Minibinder mutants against a Sordariomycetes glutaredoxin domain-containing protein

The starting design is an 83-residue minibinder that lays two helices against its target, a glutaredoxin domain-containing protein from Sordariomycetes. All structures and binding outcomes here come from computation, and none is measured.

Starting design: SMEAKINEYDELFPEFDAESRRLFEQVEIAAGWSEFNAEQAEKVGGEEAARLRRQARQYRARFERSYARFERAFGEQLRRQNQ

Target: MDAAKTKAQQMIDENAVMVFSKSYCPYCQNTKRILGQHKAKFLAYELNQESDGDAIQRALLEMTGQRTVPNIFINKKHIGGNSDLEKIKSAELDSMLKDAGAI

The two are predicted to dock like this:
């Protein structure tokens, strides 16, 4: 738990946009599409492809209350999932991404 | 709803053994594609919408089967752990 929590927090801290993802998940694919439309730099950590993926997902649940993917952070702030990202108006999202240094 | 059934396990997720986690993954995949296709169908019309709705129903059926399988496996895990 401590190691996975530390690693999850480190990825959040080191990336302007951090997306904890599963490669087969359509909502994760849609999140990546939205971020791509804004030309955002982001890291996607594919939990289903990493040996520590289950541990990271458990840590994220403890840290945020969210078990589900995508689990999205912008500028170290927890955004939530794909639906939460979609609720942000395009101009506002663009501003947030610029502030984070992702565009 | 599929989401409600999945969300019932939010606090139990850390306790899943490997088999329960694997089966729960199948539940999530089916639910995700069912919901996603249904949502996309509302954004289009005609034959494309009908096709997406058919796919959503197919994934919903898969969800029902995978959910039943998961519940049996997790139930067995809990019984084993109480021995």
């Amino acid at each position: 738990m401590d190691a996975a929590k530390t690693k999850a927090q480190q990825m959040i801290d080191e990336n302007a946009v951090m997306v904890f993802s599963k490669s087969y998940c359509p909502y994760c694919q849609n999140t990546k599409r939205i971020l791509g439309q804004h030309k955002a730099k982001f890291l996607a950590y594919e939990l289903n492809q990493e040996s520590d993926g289950d541990a990271i997902q458990r840590a994220l649940l403890e840290m945020t209350g969210q078990r589900t993917v995508p689990n999205i952070f912008i500028n170290k702030k927890h955004i939530g999932g794909n639906s939460d990202l979609e609720k942000i108006k395009s101009a506002e999202l663009d501003s947030m991404l610029k502030d984070a240094g992702a565009i | 709803s599929m989401e409600a059934k999945i969300n019932e396990y939010d606090e139990l997720f850390p306790e899943f053994d490997a088999e329960s986690r694997r089966l729960f993954e199948q539940v999530e995949i089916a639910a995700g594609w069912s919901e996603f296709n249904a949502e996309q169908a509302e954004k289009v019309g005609g034959e494309e919408a009908a096709r997406l709705r058919r796919q959503a129903r197919q994934y919903r059926a898969r969800f029902e089967r995978s959910y039943a399988r998961f519940e049996r496996a997790f139930g067995e895990q809990l019984r084993r752990q109480n021995q």

On the binder's first helix, Asp10, Phe13 and Pro14 meet a target patch made of Gln57, Arg58 and Arg67. The second helix runs from target Asp54, past loop residues Lys22 and Tyr24, to a helical stretch bearing Pro26, Tyr27 and Asn30. Every mutation is in the binder, and each mutant is compared with the parent sequence, meaning the best design so far.

1. Asp10 to Gln and Glu11 to Asp alter the first helix, where Asp10 forms a salt bridge with target Arg67 and Glu11 has no stable partner. This mutant's predicted affinity rises above that of the parent sequence, and both mutations are kept. Gln10 rests against Arg67, while Asp11 pairs with target Arg58. Binder Glu35 gains a backbone hydrogen bond to target Tyr27, though Phe13 loses target Gln57 and Glu28 loses its bridge to Arg67. The new charge pairing may help, but neither mutation can be credited alone.

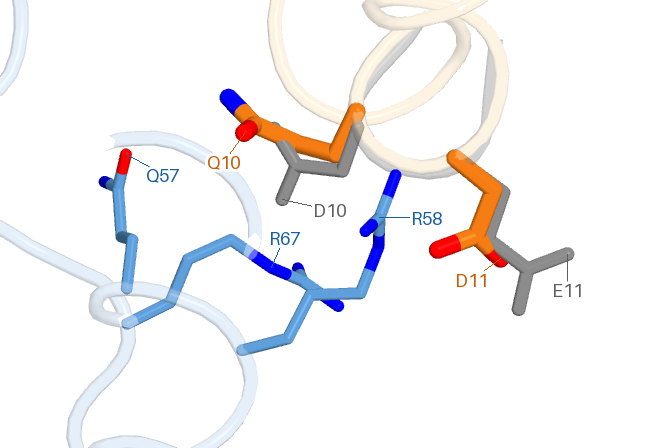
Asp10 to Gln and Glu11 to Asp near target Gln57, Arg58 and Arg67, with the old binder overlaid on the new pose, old side chains gray, new ones orange and target residues blue. These views use one predicted model apiece and draw its polar contacts as dashes; the text counts only contacts that most of the models share.

2. Gln10 to Arg replaces a neutral side chain lying against target Arg67. With this mutation, predicted binding weakens sharply. The binder can no longer be placed reliably, plausibly because the added positive charge repels Arg67.

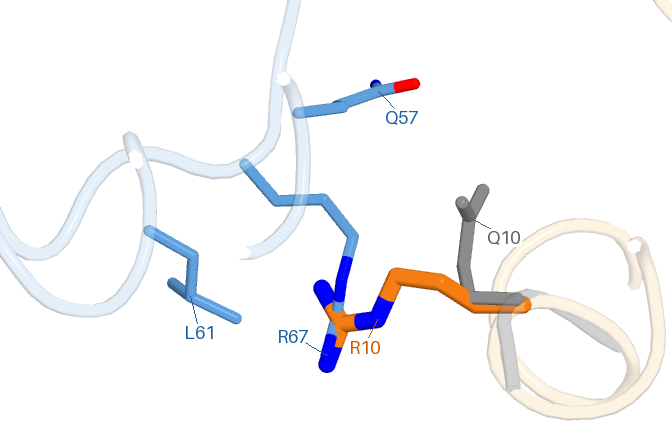
Gln10 to Arg, overlaid on the parent's pose, near target Gln57, Leu61 and Arg67.

3. Glu35 to Arg reverses the charge of a second-helix residue that touches target Tyr27 and makes a backbone hydrogen bond to it. The change seems to do little to modelled binding and is not kept. Arg35 still lies against Tyr27, without the hydrogen bond, suggesting that charge matters little here.

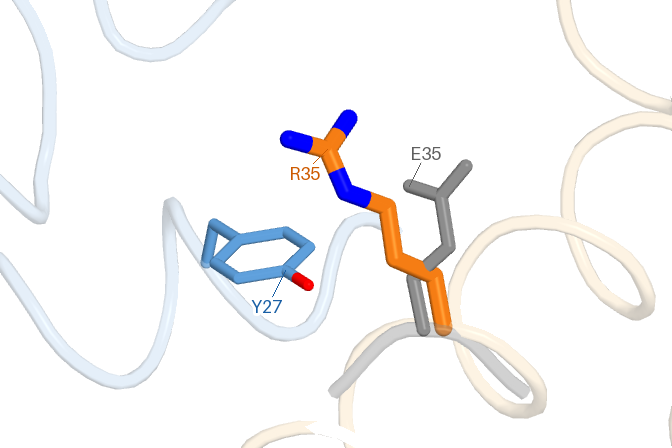
Glu35 to Arg beside target Tyr27.

4. Glu3 to Gln comes with Glu39 to Asp. Glu3, on the first helix, grazes target Thr68, while Glu39, on the second, packs against target Tyr27 and hydrogen bonds to it. The pair is predicted to help binding and is carried forward. Gln3 still only grazes Thr68, and Asp39 keeps the hydrogen bond without the packing. These contacts do not explain the gain.

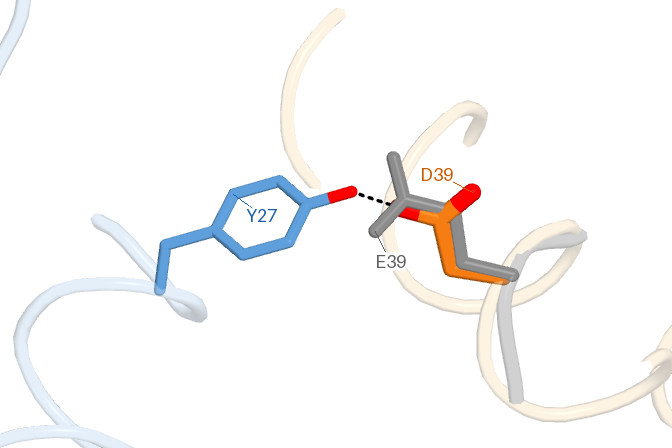
Glu39 to Asp beside target Tyr27.

5. Pro14 to Asn and Ile29 to Leu replace a proline that brushes target Arg58 and a second-helix isoleucine resting on target Tyr24. With both in place, affinity is expected to fall steeply. No dependable binding pose emerges. Losing proline could reshape the first helix, or leucine could fit Tyr24 poorly, but the effects cannot be separated.

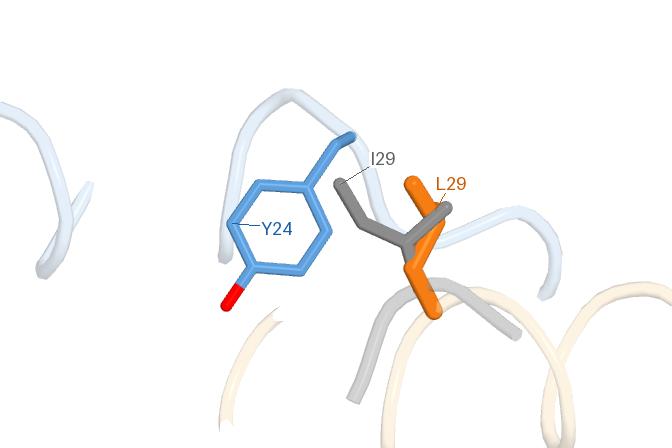
Ile29 to Leu beside target Tyr24.

6. Glu25 to Asp shortens another second-helix residue lying against target Tyr24. The mutant's computed affinity sinks below that of the parent sequence. Asp25 hardly reaches the ring, and binder Glu35 loses its packing against target Tyr27. Since the charge is unchanged, length is probably what matters.

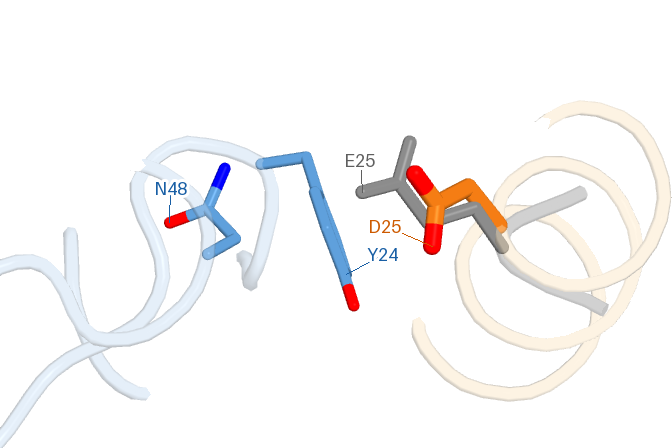
Glu25 to Asp near target Tyr24 and Asn48.

7. Glu35 to Arg and Asp39 to Asn remove two acids that hydrogen bond to target Tyr27, the former by a backbone bond. When both are applied, modelled binding becomes much weaker, with no trustworthy pose. Arg35 alone is tolerated in an earlier parent, so suspicion falls on Asn39 or the combined shift in charge.

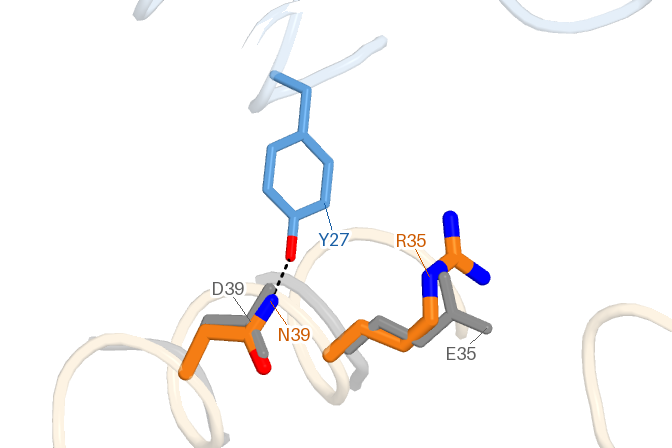
Glu35 to Arg and Asp39 to Asn around target Tyr27.

8. Ile6 to Glu puts an acid at a first-helix position with no consistent target contact. The change seems to hurt predicted binding badly, leaving the binder's placement uncertain. Direct contacts offer no explanation, though a hydrophobic residue here may support the binder's own fold.

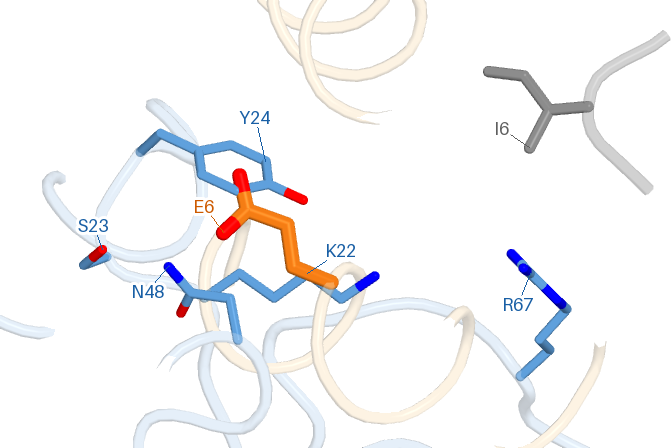
Ile6 to Glu, overlaid on the parent's pose, with target Lys22, Ser23, Tyr24, Asn48 and Arg67.

9. Glu25 to Ser puts a small, neutral side chain where glutamate lies along target Tyr24. The mutation is predicted to hurt binding severely. Ser25 makes no lasting target contact. Together with the milder loss for aspartate, this suggests that the position needs enough reach to cover the ring.

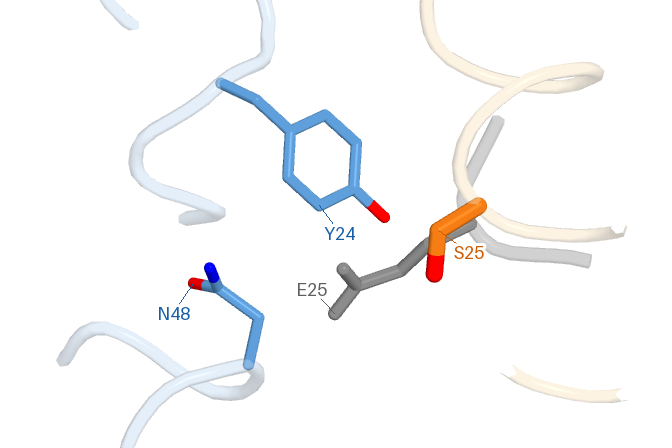
Glu25 to Ser near target Tyr24 and Asn48.

10. Glu25 to Ile and Glu35 to Val put branched hydrophobic residues in place of acids touching target Tyr24 and Tyr27, respectively. In this case, affinity is expected to decrease greatly. Ile25 keeps the Tyr24 contact, but Val35 only skims Tyr27. Binder Phe36 loses its backbone hydrogen bond to Tyr27, and Gln10 leaves target Arg67. Valine's branching near the backbone may disturb the local fit, although Ile25 could also contribute.

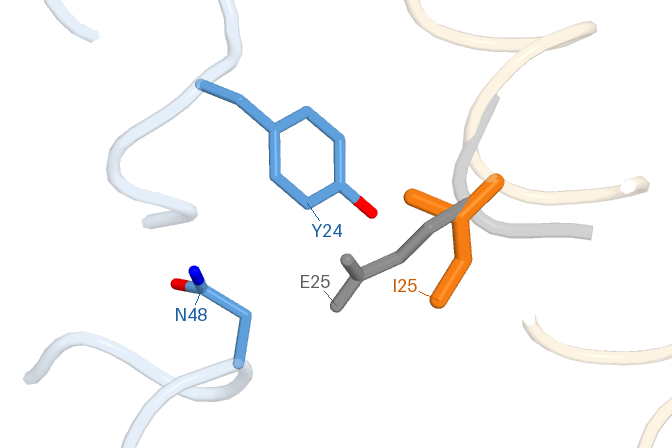
Glu25 to Ile near target Tyr24 and Asn48.

11. Ile29 to Glu and Phe36 to Glu alter the second helix, where Ile29 meets target Tyr24 and Phe36 covers target Pro26, Tyr27 and Asn30. This mutant's predicted affinity drops far below that of the parent sequence. No reliable pose is found, probably because charged groups are costly to bury against these largely nonpolar rings.

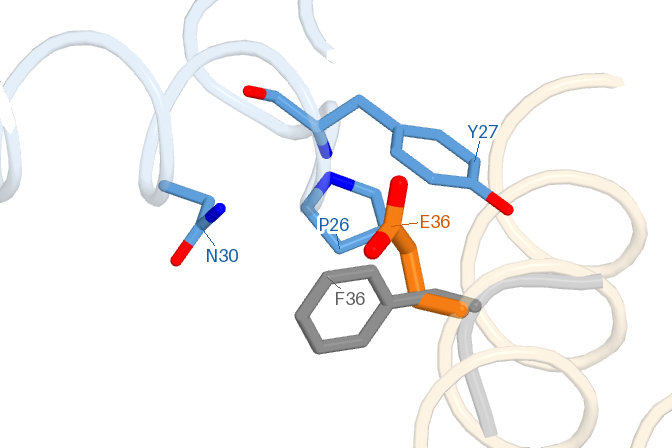
Phe36 to Glu, overlaid on the parent's pose, near target Pro26, Tyr27 and Asn30.

12. Gln10 to Asp and Asp39 to Trp replace a residue touching target Arg67 and one hydrogen bonded to target Tyr27. Applied together, they weaken computed binding greatly. Asp10 regains its salt bridge, and Trp39 lies against target Tyr27 and Glu86. However, the hydrogen bonds to Tyr27 from binder positions 39 and 36 both disappear, which may outweigh the added contacts.

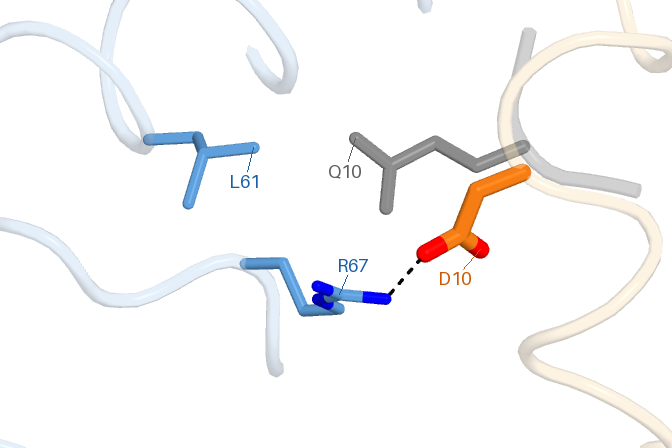
Gln10 to Asp near target Leu61 and Arg67.

13. Glu35 to Ser shrinks a residue with both packing and a backbone hydrogen bond to target Tyr27. The change seems to help predicted binding, and it joins the parent sequence. Ser35 keeps both interactions, so the contacts leave the gain unexplained. A small side chain may simply fit more easily beside the ring.

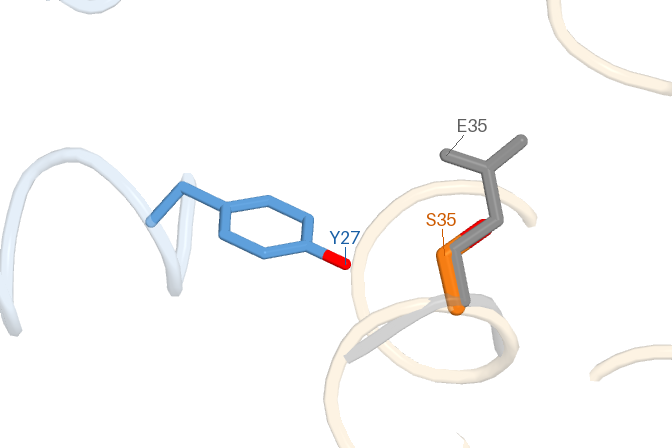
Glu35 to Ser beside target Tyr27.

14. Arg21 to Val replaces the second-helix residue that forms a salt bridge with target Asp54. The mutation does major harm to modelled binding, and the pose becomes uncertain. Valine has neither the charge nor the reach for that bridge, which is likely an anchor.

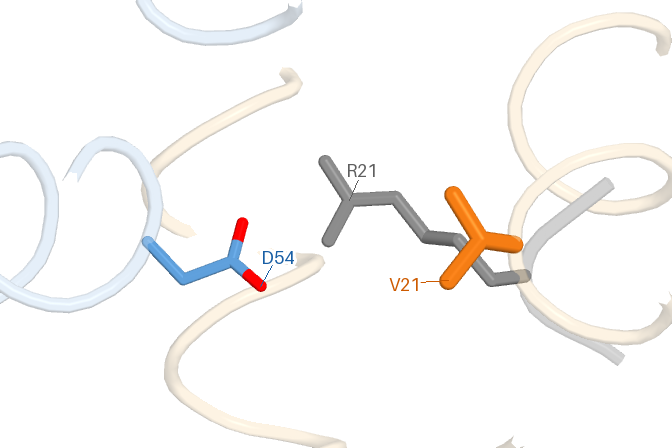
Arg21 to Val, overlaid on the parent's pose, near target Asp54.

15. Phe13 to Ala removes a first-helix ring that now sits against target Asp54. With this mutation, affinity is expected to increase, and Ala13 is kept. Alanine still touches Asp54, binder Pro14 joins it there, and Asp11 recovers a salt bridge with target Arg58 that is absent in the parent. Less bulk probably lets the helix settle against this polar patch.

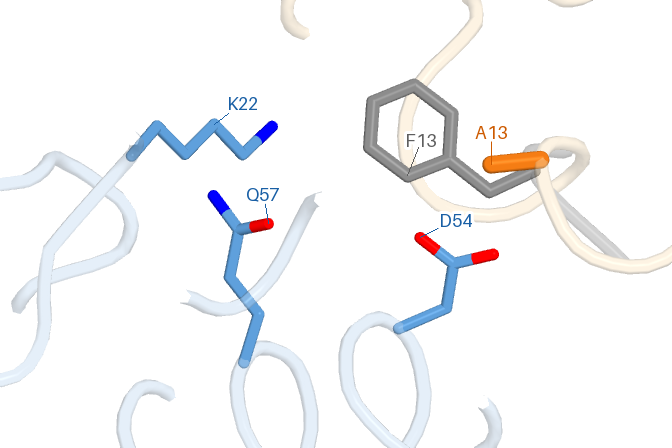
Phe13 to Ala near target Lys22, Asp54 and Gln57.

16. Asn7 to Glu and Ala13 to Phe change first-helix residues touching target Arg67 and Asp54, respectively. The mutant's predicted affinity falls below that of the parent sequence. Phe13 still meets Asp54, but Glu7 has no steady partner. Binder Gln3, Gln10 and Pro14 lose contact with target Thr68, Gln57 and Asp54, respectively. The restored ring may prop the helix away, though Glu7 could share the blame.

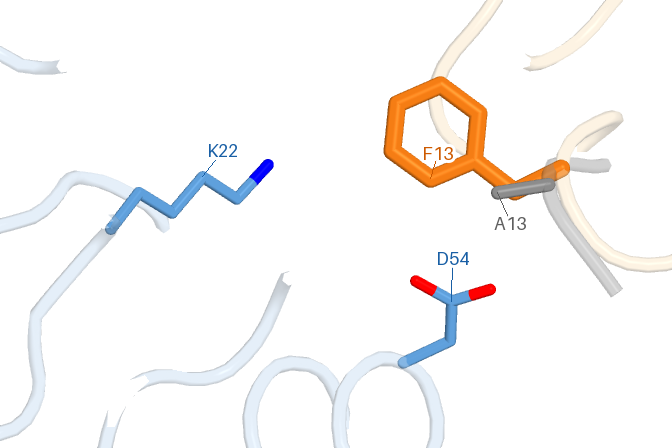
Ala13 to Phe near target Lys22 and Asp54.

17. Ser35 to Ile and Lys43 to His alter the second helix, where Ser35 engages target Tyr27 and Lys43 forms a salt bridge with target Glu86. When both are applied, binding is expected to weaken drastically. Ile35 scarcely meets Tyr27, and His43 has no stable contact. Binder Pro14 gains contact with target Arg58, but Asp11 loses its bridge there, Gln10 leaves target Arg67, and Phe36 loses its backbone hydrogen bond. The resemblance to the Val35 mutant suggests trouble with branching, perhaps compounded by the missing lysine charge.

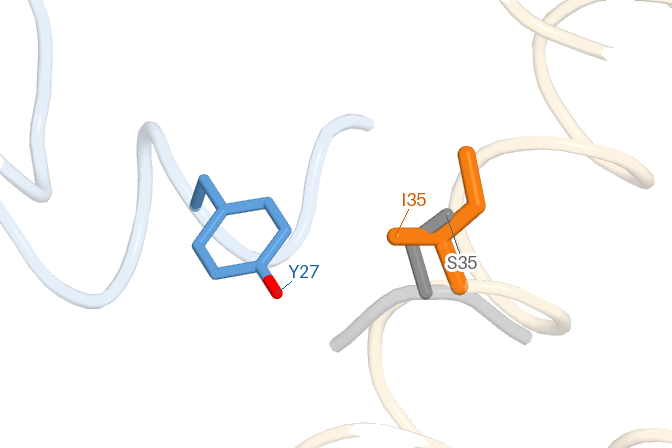
Ser35 to Ile beside target Tyr27.

18. Gln10 to Tyr and Arg21 to Lys replace a residue lying against target Gln57 and Arg67 and one paired with target Asp54. The combination seems to hurt computed binding. Yet Lys21 keeps the salt bridge, while Tyr10 packs against target Gln57, Arg58 and Arg67 and hydrogen bonds to the backbone of the first two. The contacts do not account for the loss.

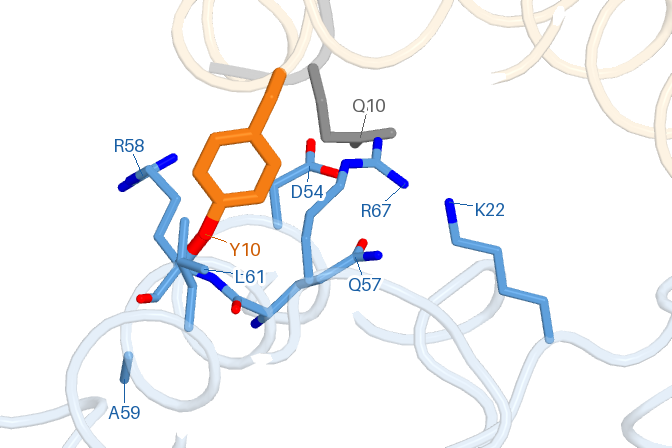
Gln10 to Tyr with nearby target residues including Gln57, Arg58 and Arg67.

19. Phe36 to Ile replaces the ring spanning target Pro26, Tyr27 and Asn30. The change is predicted to hurt binding greatly. Ile36 keeps the first two contacts and the backbone hydrogen bond but misses Asn30, suggesting that this surface needs the breadth of a ring as well as hydrophobicity.

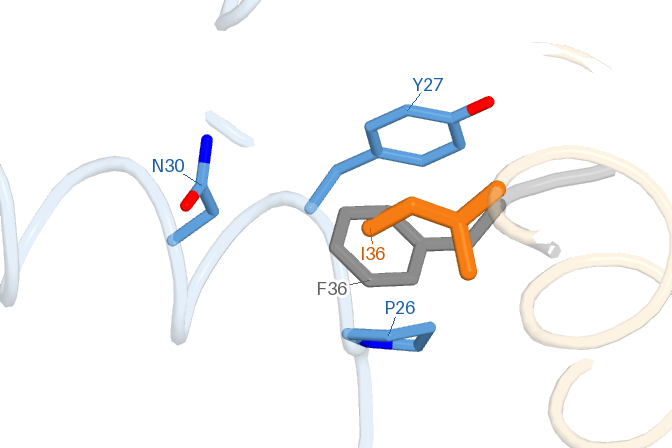
Phe36 to Ile near target Pro26, Tyr27 and Asn30.

The best design overall is mutant 15, which carries Glu3 to Gln, Asp10 to Gln, Glu11 to Asp, Phe13 to Ala, Glu35 to Ser and Glu39 to Asp. Its predicted binding is far better than the starting design's, and its interface is modelled with confidence.

Final design: SMQAKINEYQDLAPEFDAESRRLFEQVEIAAGWSSFNADQAEKVGGEEAARLRRQARQYRARFERSYARFERAFGEQLRRQNQ

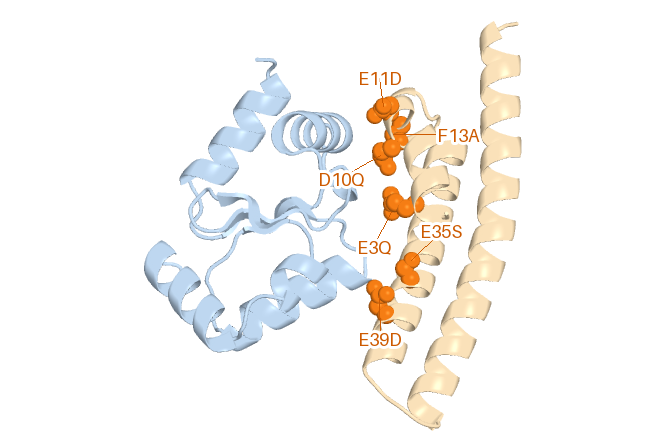
The whole final complex, with the target pale blue, the binder pale orange and side chains that differ from the start as orange spheres.

Against this target, the predictions favor a second helix that covers the exposed rings. Binder Glu25 and Ile29 lie against target Tyr24, Trp33 meets target Pro26, and an aromatic Phe36 spans target Pro26, Tyr27 and Asn30. A small Ser35 and a hydrogen-bonding Asp39 complete the fit around Tyr27. Salt bridges join binder Arg21, Glu28 and Lys43 to target Asp54, Lys22 and Glu86, respectively, although only Arg21 is tested alone.

On the first helix, the predictions favor a small residue at 13, a neutral Gln10, and an acidic Asp11 facing target Arg58 and Arg67, with hydrophobic Ile6 retained. Single mutations argue against an acid at binder position 6, a positive charge at 10, a short nonpolar residue at 21, a shortened side chain at 25 and loss of the ring at 36. Paired mutations warn, less directly, against replacing Pro14 or Ile29, putting valine or isoleucine at 35, and giving up the acid at 39.